# Side-chain substitutions in a minibinder against an HTH-type transcriptional regulator

The target was an HTH-type transcriptional regulator from Chloroflexota, possibly a single domain of the full protein.

Target sequence: MVSDETDSGDSTPPISGDPSTLSQFIENMGLHFEEYGIPRIGGKILGLLLIASRPVSPEEMAELLQVSRSSISTNLRTLMMAGLADRVSVPGERSDYYVFSDEAWENSLEMRLESIQTLREMAEEGLQGLAEDHPARQRMDEIIEWTALLEKSYEKILQEWQSRREIPA

Starting minibinder: SSALEEAEEFIRNAIALLAANPGDKDVAIAVLEALLDMLEELAENDDEDSKEAYQKVKRFFYFFLSERLPFLQ

Computed backbone of the complex, before any changes:
Amino acid sequence: MVSDETDSGDSTPPISGDPSTLSQFIENMGLHFEEYGIPRIGGKILGLLLIASRPVSPEEMAELLQVSRSSISTNLRTLMMAGLADRVSVPGERSDYYVFSDEAWENSLEMRLESIQTLREMAEEGLQGLAEDHPARQRMDEIIEWTALLEKSYEKILQEWQSRREIPA
Amino acid sequence: SSALEEAEEFIRNAIALLAANPGDKDVAIAVLEALLDMLEELAENDDEDSKEAYQKVKRFFYFFLSERLPFLQ
């Protein structure tokens, strides 16, 4: 009663569950990215990786999303550079596989912190160019103070998030 | 240096273009694609000028994304 050797169906599909609901989630992620000026396919890949039960290959992405392999490759560059997707090895496979990054939330907060620091540095440099009594000095000081508060807040959020992830469920 | 100067000029032009076209999705996508191309090209060079340019462009890429991805906000 065992049929085990050559079943081509042994390969688990990367997505399981209600197909129409999951397709809508992927579509909505794509539309959401496009709303903010990021390519729609990038959002669809991210949505696919968020709901996948295992690593997904570019071939599978292209087939599931009905787009070219070159479009997949281009959009993976964005997701990997942003730290939202990671490349992983699958034993016995020569193809690259990808997952939603285990550190995506931390990576996004660190990205935001670096952006805030950039703004603070710009304001600090701006002060160097102003006369002592220039009226814009107060605004530059406000930017510096505001960004310092944001940095403290985001560092606290990052620490709390990391603490929650280290606690077993 | 030429790579660093090019990166700084690119960033200034990108900021000006985005500011002149607020909410324009096509402009944002074009800037994103140009950022990725520049990062890839800079990463292929090991000289200090290209490395410094790479870091500067990458910081701008992070800024660009953090302002646009609600997932990251």

All structures and binding effects described here were predicted by computation, not measured in a laboratory.

1. The first mutant was p.Ile29Leu/p.Lys58Arg/p.Phe61Pro/p.Pro70Phe. In the starting binder, the initial reference, Ile29 in helix 2 rested on target Pro39. In helix 3, Lys58 and Phe61 lay against target Met81, and Pro70 against target His32 and Tyr36. This variant was predicted to be a weaker binder than the reference, and it could not be placed reliably on the target. Proline tends to disrupt helices, which made Pro61 a suspect, but no single substitution could be blamed.

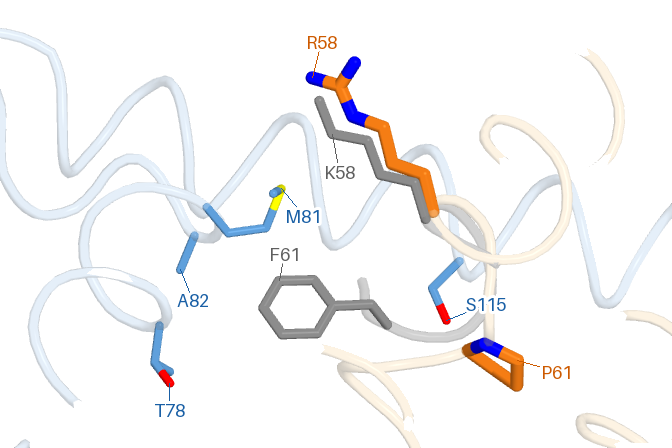
p.Lys58Arg and p.Phe61Pro laid onto the earlier design's pose near target Thr78, Met81 and Ala82, with old side chains gray, new ones orange and target residues blue. Dashes in these pictures mark polar contacts in a single prediction; the text goes by what most predictions agree on, which may be fewer bonds.

2. The p.Ile29Ala mutant shortened the binder side chain that rested on Pro39, in a target loop. It was built from the reference, and was modelled as neither stronger nor weaker, so it was set aside. Ala29 only grazed target Gly37, suggesting that the bulk of isoleucine was dispensable in this design.

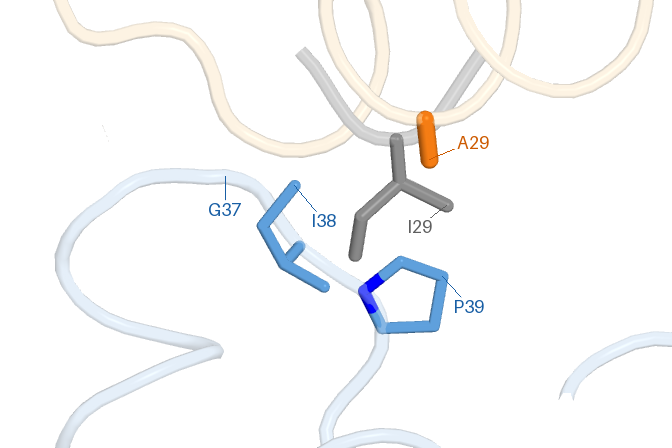
p.Ile29Ala beside target Gly37, Ile38 and Pro39.

3. Next came p.Leu32Val/p.Leu36Tyr/p.Leu65Ile/p.Pro70Ile. Binder Leu32 had touched target Pro39 and Thr78, Leu36 target Arg77 and Thr78, Leu65 target Ala82 and Met111, and Pro70 target His32 and Tyr36. The model suggested that these substitutions left affinity lower than before, and it found no dependable binding pose. Valine and isoleucine branch close to the backbone and suit helices less well than leucine, while tyrosine needs more room. Any of these differences might have contributed.

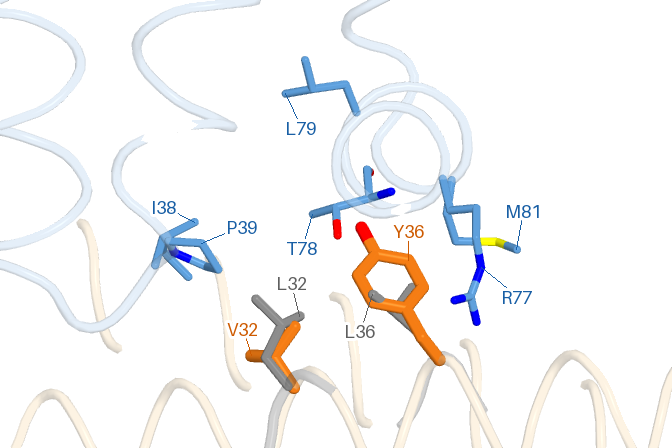
p.Leu36Tyr and p.Leu32Val laid onto the earlier design's pose near target Pro39, Arg77, Thr78 and Met81.

4. The p.Lys58Arg substitution was tried alone, keeping the positive charge of the binder residue that lay against target Met81. Following it, the complex was predicted to be equally stable, and the reference stayed. Arg58 made no lasting contact with the target, so the lysine's contact probably added little.

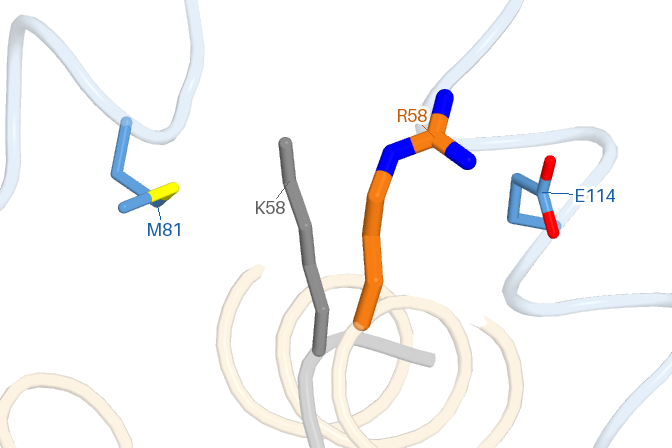
p.Lys58Arg with target Met81 and Glu114.

5. In p.Lys25Gln, a neutral side chain replaced the helix 2 lysine that leaned on target Glu35. The variant was no different from the reference in predicted binding and was not kept. Gln25 merely brushed target Glu34. Despite their opposite charges, the lysine and Glu35 had apparently not been an important pair.

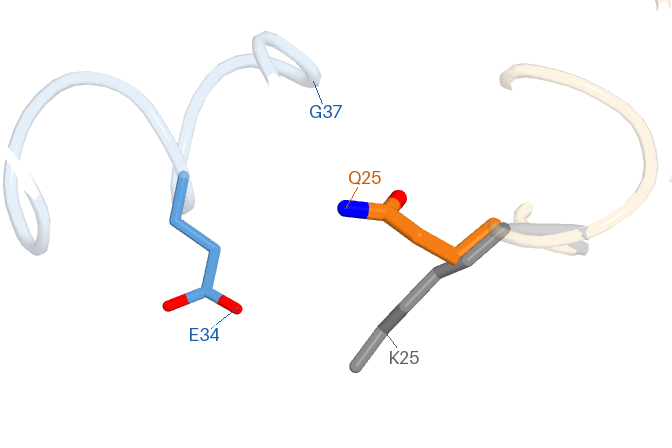
p.Lys25Gln near target Glu34 and Gly37, with the old binder laid onto the new pose.

6. The p.Phe61Tyr mutant added a hydroxyl to the binder ring that sat against target Met81. Built from the reference, still the starting design, it was computed to be the weaker binder. Its position on the target was uncertain, leaving no trustworthy contacts to explain the result.

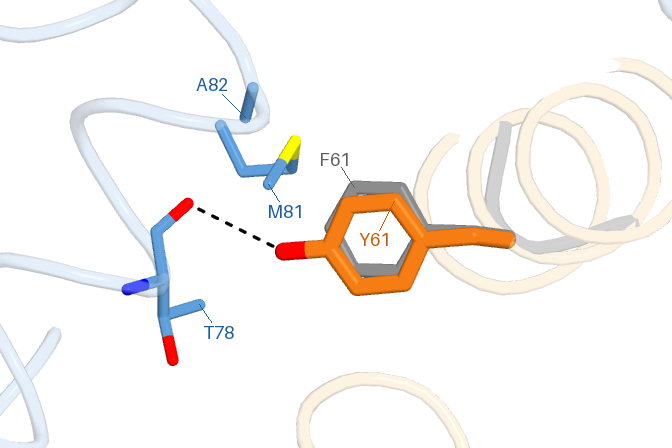
p.Phe61Tyr with target Thr78, Met81 and Ala82.

7. The p.Tyr62Arg substitution replaced a ring in the binder's helix 3 that lay against target Met111 and Glu114. The model suggested that it left affinity higher than before, and this mutant became the reference. Arg62 still touched Met111, but also formed a salt bridge with Glu114 and a hydrogen bond to the backbone of target Met81. Arginine probably suited the site because its long stem can pack against methionine while its charged tip reaches polar partners. Elsewhere, binder Phe61 picked up target Thr78 and binder Ser66 picked up Met111, while binder Leu36 and Asp37 let go of target Arg77.

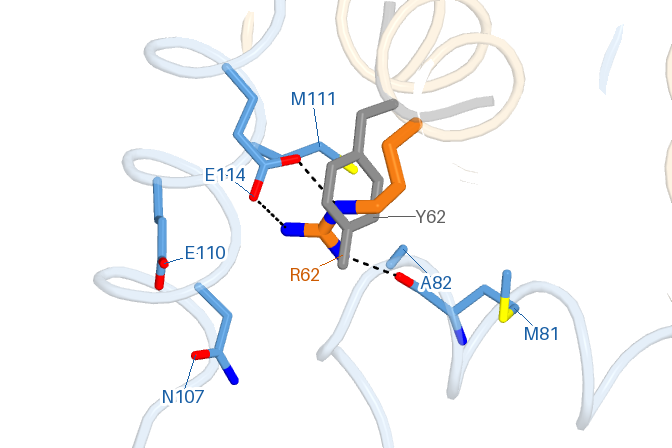
p.Tyr62Arg with target Met81, Met111 and Glu114.

8. With p.Leu32Asn, a polar side chain took the place of a helix 2 leucine that now touched target Ile38 and Pro39. Following the substitution, the modelled complex was more stable, and Asn32 was carried forward. It stayed against Pro39 and hydrogen-bonded to target Thr78, whose hydroxyl leucine's side chain could not have paired with. Binder Leu36 also settled against target Thr74 and Arg77, and binder Arg62 against target Met81, so the benefit may have come partly from a better overall fit.

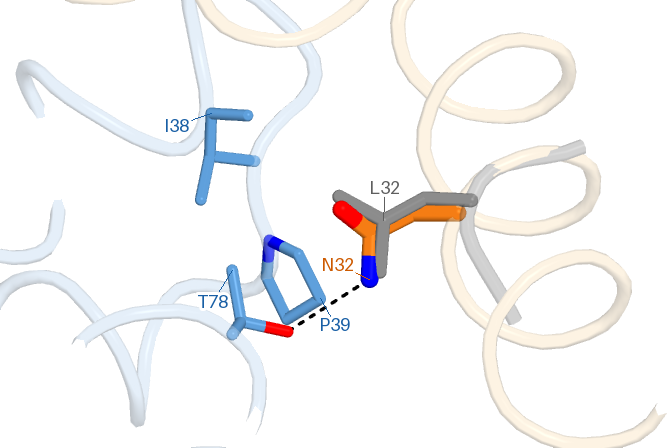
p.Leu32Asn among target Ile38, Pro39 and Thr78.

9. The p.Leu72Tyr mutant enlarged a residue at the end of the binder's helix 3 that touched target Ser108. It was predicted to be a weaker binder than the reference, so leucine stayed. Tyr72 hydrogen-bonded to Ser108, packed against target Met111 and Arg112 as well, and bonded to Arg112 through its backbone. However, binder Leu36 lost target Thr74 and binder Phe61 lost target Thr78. Accommodating the ring may have loosened the interface elsewhere.

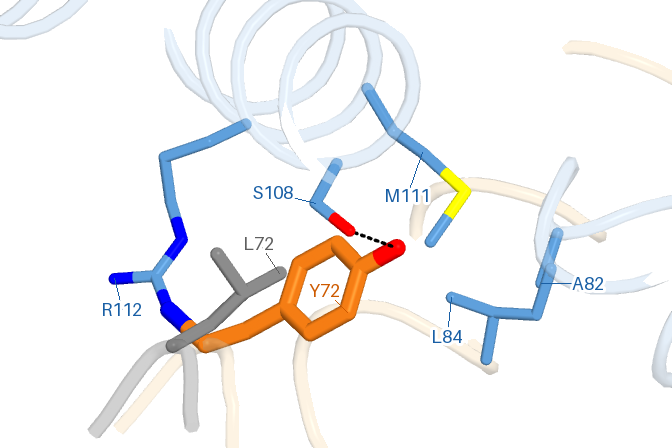
p.Leu72Tyr with target Ser108, Met111 and Arg112.

10. The p.Arg68Glu substitution reversed the charge of a helix 3 residue lying across target Tyr36 and Ile38. The variant was built from the reference and was predicted to be much the weaker binder, with no convincing pose. Glutamate lacks both arginine's reach and its flat, positive tip, which can interact favorably with aromatic rings. Its charge may also have been unwelcome near target Glu34 and Glu35.

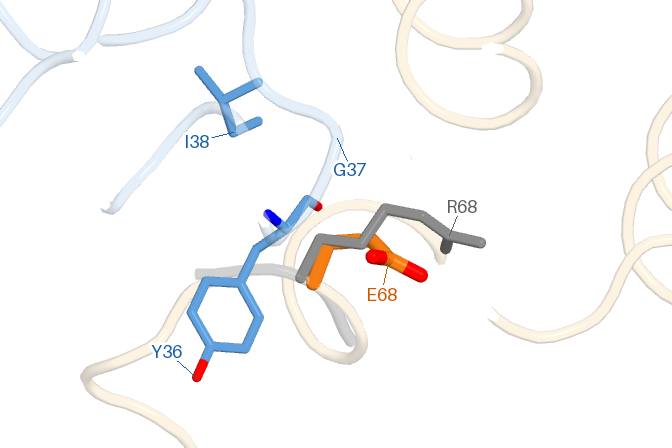
p.Arg68Glu beside target Tyr36, Gly37 and Ile38.

11. In p.Phe61Trp, a double ring replaced the binder phenylalanine that touched target Thr78 and Met81. The model suggested that this left affinity far lower than before. Trp61 lay on target Met81 and Ala82 instead, and binder Leu39 also reached Met81. Meanwhile, binder Asn32 lost its hydrogen bond to Thr78, and binder Leu36 came away from target Thr74 and Arg77. Tryptophan was probably too broad for the site and disturbed the seating of helix 2.

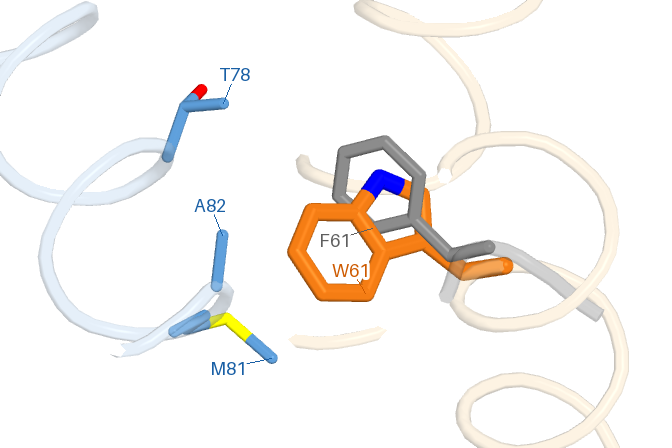
p.Phe61Trp with target Thr78, Met81 and Ala82.

12. The p.Ile29Asn mutant altered a binder residue that now packed against target Gly37 and Pro39 and shared a backbone-to-backbone hydrogen bond with Gly37. Following the substitution, the complex was predicted to be far less stable. Asn29 retained only the Pro39 contact. Since alanine had been tolerated in the starting design, the likelier problem was not lost bulk but a polar amide lying unpaired against a nonpolar patch.

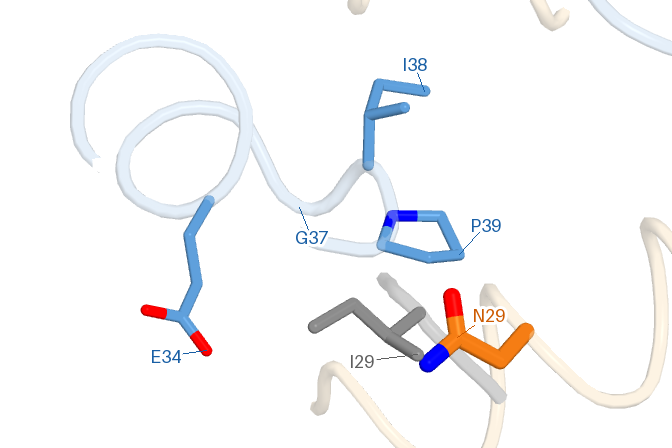
p.Ile29Asn near target Gly37, Ile38 and Pro39.

13. With p.Arg68Val, the binder arginine on target Tyr36 and Ile38 gave way to a short hydrophobic residue. This variant was predicted to be a much weaker binder than the reference. Val68 touched the same target residues, and only binder Phe61's contact with target Thr78 disappeared, so the contacts did not explain so large a drop. Together with the glutamate result, it suggested that arginine's length or positive charge mattered.

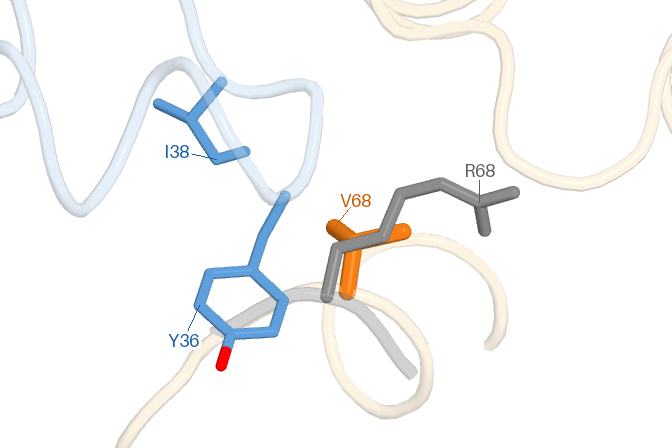
p.Arg68Val against target Tyr36 and Ile38.

14. The next mutant was p.Ala28Ser/p.Glu40Ser/p.Phe63Met/p.Pro70Ser. In the binder's helix 2, Ala28 had rested on target Gly37, and Glu40 had formed a salt bridge with target Arg77. In helix 3, Phe63 had touched target Ser115, and Pro70 target His32, Phe33 and Tyr36. Built from the reference, the variant was modelled as the stronger binder, and all four substitutions were kept. Ser28 hydrogen-bonded to the Gly37 backbone and Ser40 to Arg77, while Met63 skimmed target Ser115 and Thr118. Ser70 had no steady partner, but binder Phe71 gained His32 and Tyr36 and left target Leu46. Binder Leu72 took over target Leu84 from Leu69, and binder Phe61 lost target Thr78. Removing the proline may have let the helix end repack, though no substitution could be credited alone.

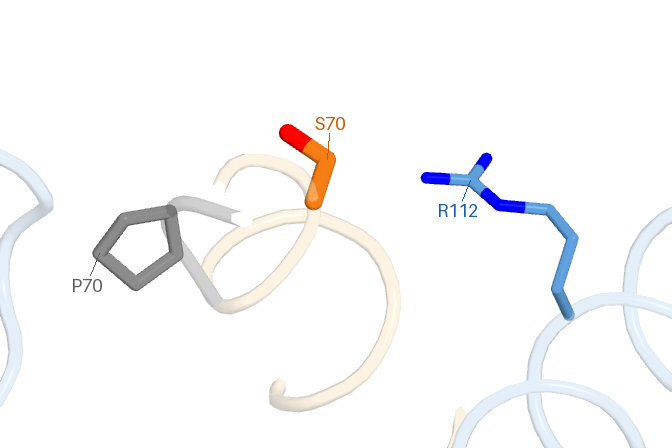
p.Pro70Ser with target Arg112, the old binder laid onto the new pose.

15. The p.Arg62Ser substitution shortened the binder residue that engaged target Met81, Met111 and Glu114. The model suggested that it left affinity lower than before, and arginine was retained. Ser62 only just reached the methionines, and both the salt bridge and the hydrogen bond to the Met81 backbone were gone. This supported the idea that the site rewarded a long, positively charged side chain.

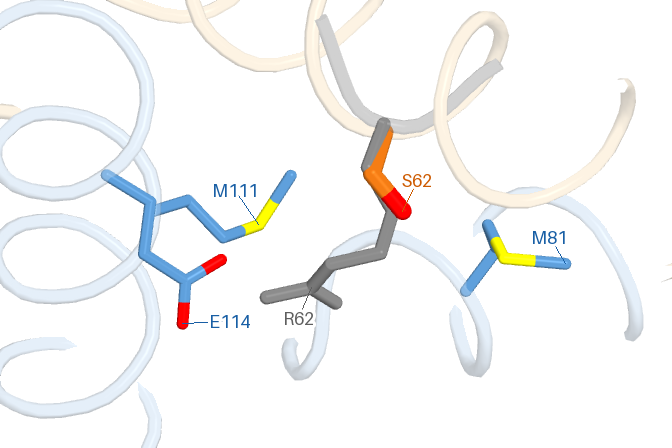
p.Arg62Ser with target Met81, Met111 and Glu114.

16. In p.Ser28Leu, a larger, nonpolar residue replaced the binder serine that touched target Gly37 and hydrogen-bonded to its backbone. Following the substitution, the computed complex was less stable. Leu28 still touched Gly37 but had no hydroxyl to bond with it. Binder Lys25 lost target Glu35 and binder Arg68 lost target Tyr36, although binder Arg59 gained a salt bridge with target Glu121. This close approach to the target loop probably suited a small residue better.

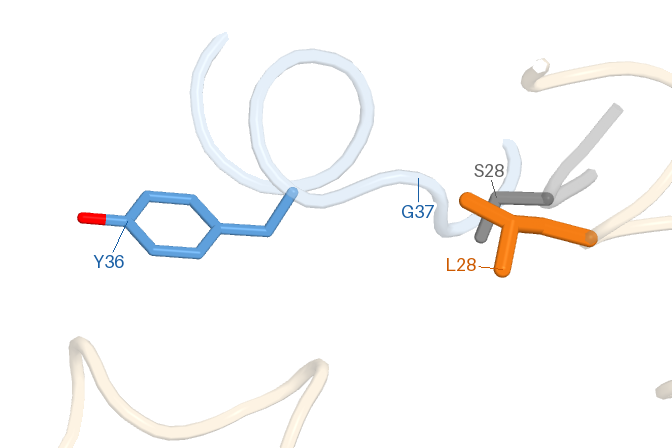
p.Ser28Leu beside target Tyr36 and Gly37.

17. The p.Phe61Tyr substitution was tried again, now in the updated reference, where binder Phe61 touched only target Met81. This variant was predicted to be a stronger binder than the reference and replaced it. Tyr61 kept the Met81 contact and hydrogen-bonded to target Thr78, while binder Asn32 gave up its own bond to that residue. The same substitution had lowered predicted affinity in the starting design, so the intervening changes had presumably created a setting in which the hydroxyl could pair with Thr78.

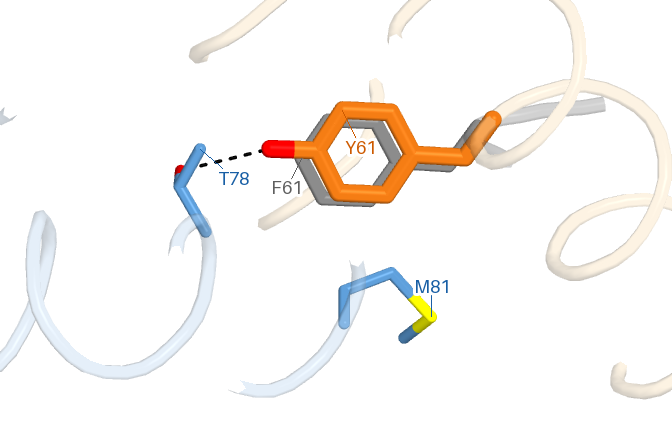
p.Phe61Tyr with target Thr78 and Met81.

That last mutant was the best design overall, with far stronger predicted binding than the start and a confidently modelled interface. It carried p.Ala28Ser/p.Leu32Asn/p.Glu40Ser/p.Phe61Tyr/p.Tyr62Arg/p.Phe63Met/p.Pro70Ser.

Final minibinder: SSALEEAEEFIRNAIALLAANPGDKDVSIAVNEALLDMLSELAENDDEDSKEAYQKVKRFYRMFLSERLSFLQ

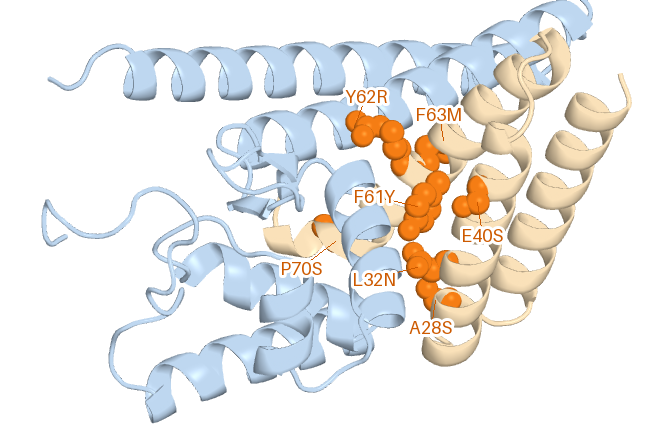
The whole final complex, with the target pale blue, the binder pale orange and the side chains that differ from the start shown as orange spheres.

On the binder's helix 3, the predictions favored arginine at position 62, spanning target Met81, Met111 and Glu114, and arginine at 68, across target Tyr36 and Ile38. Position 61 needed a single aromatic ring against target Met81, with tyrosine preferred only in the later design, where it bonded to target Thr78. Binder Leu65, Leu69, Phe71 and Leu72 supplied hydrophobic packing, though of these only Leu72 was tested alone.

On helix 2, the predictions favored a small residue at 28 and a nonpolar one at 29, both facing the target loop from Gly37 to Pro39, and asparagine over leucine at 32. Binder Leu36 and Ser40 held target Arg77, although their individual contributions were not isolated. Positions 25 and 58 tolerated the substitutions tried there.

The predictions argued against shorter side chains at binder positions 62 and 68, extra bulk at 28 and 72, tryptophan at 61 and asparagine at 29. They also warned against judging a substitution by its own new contacts, since local gains could come with losses elsewhere in the interface.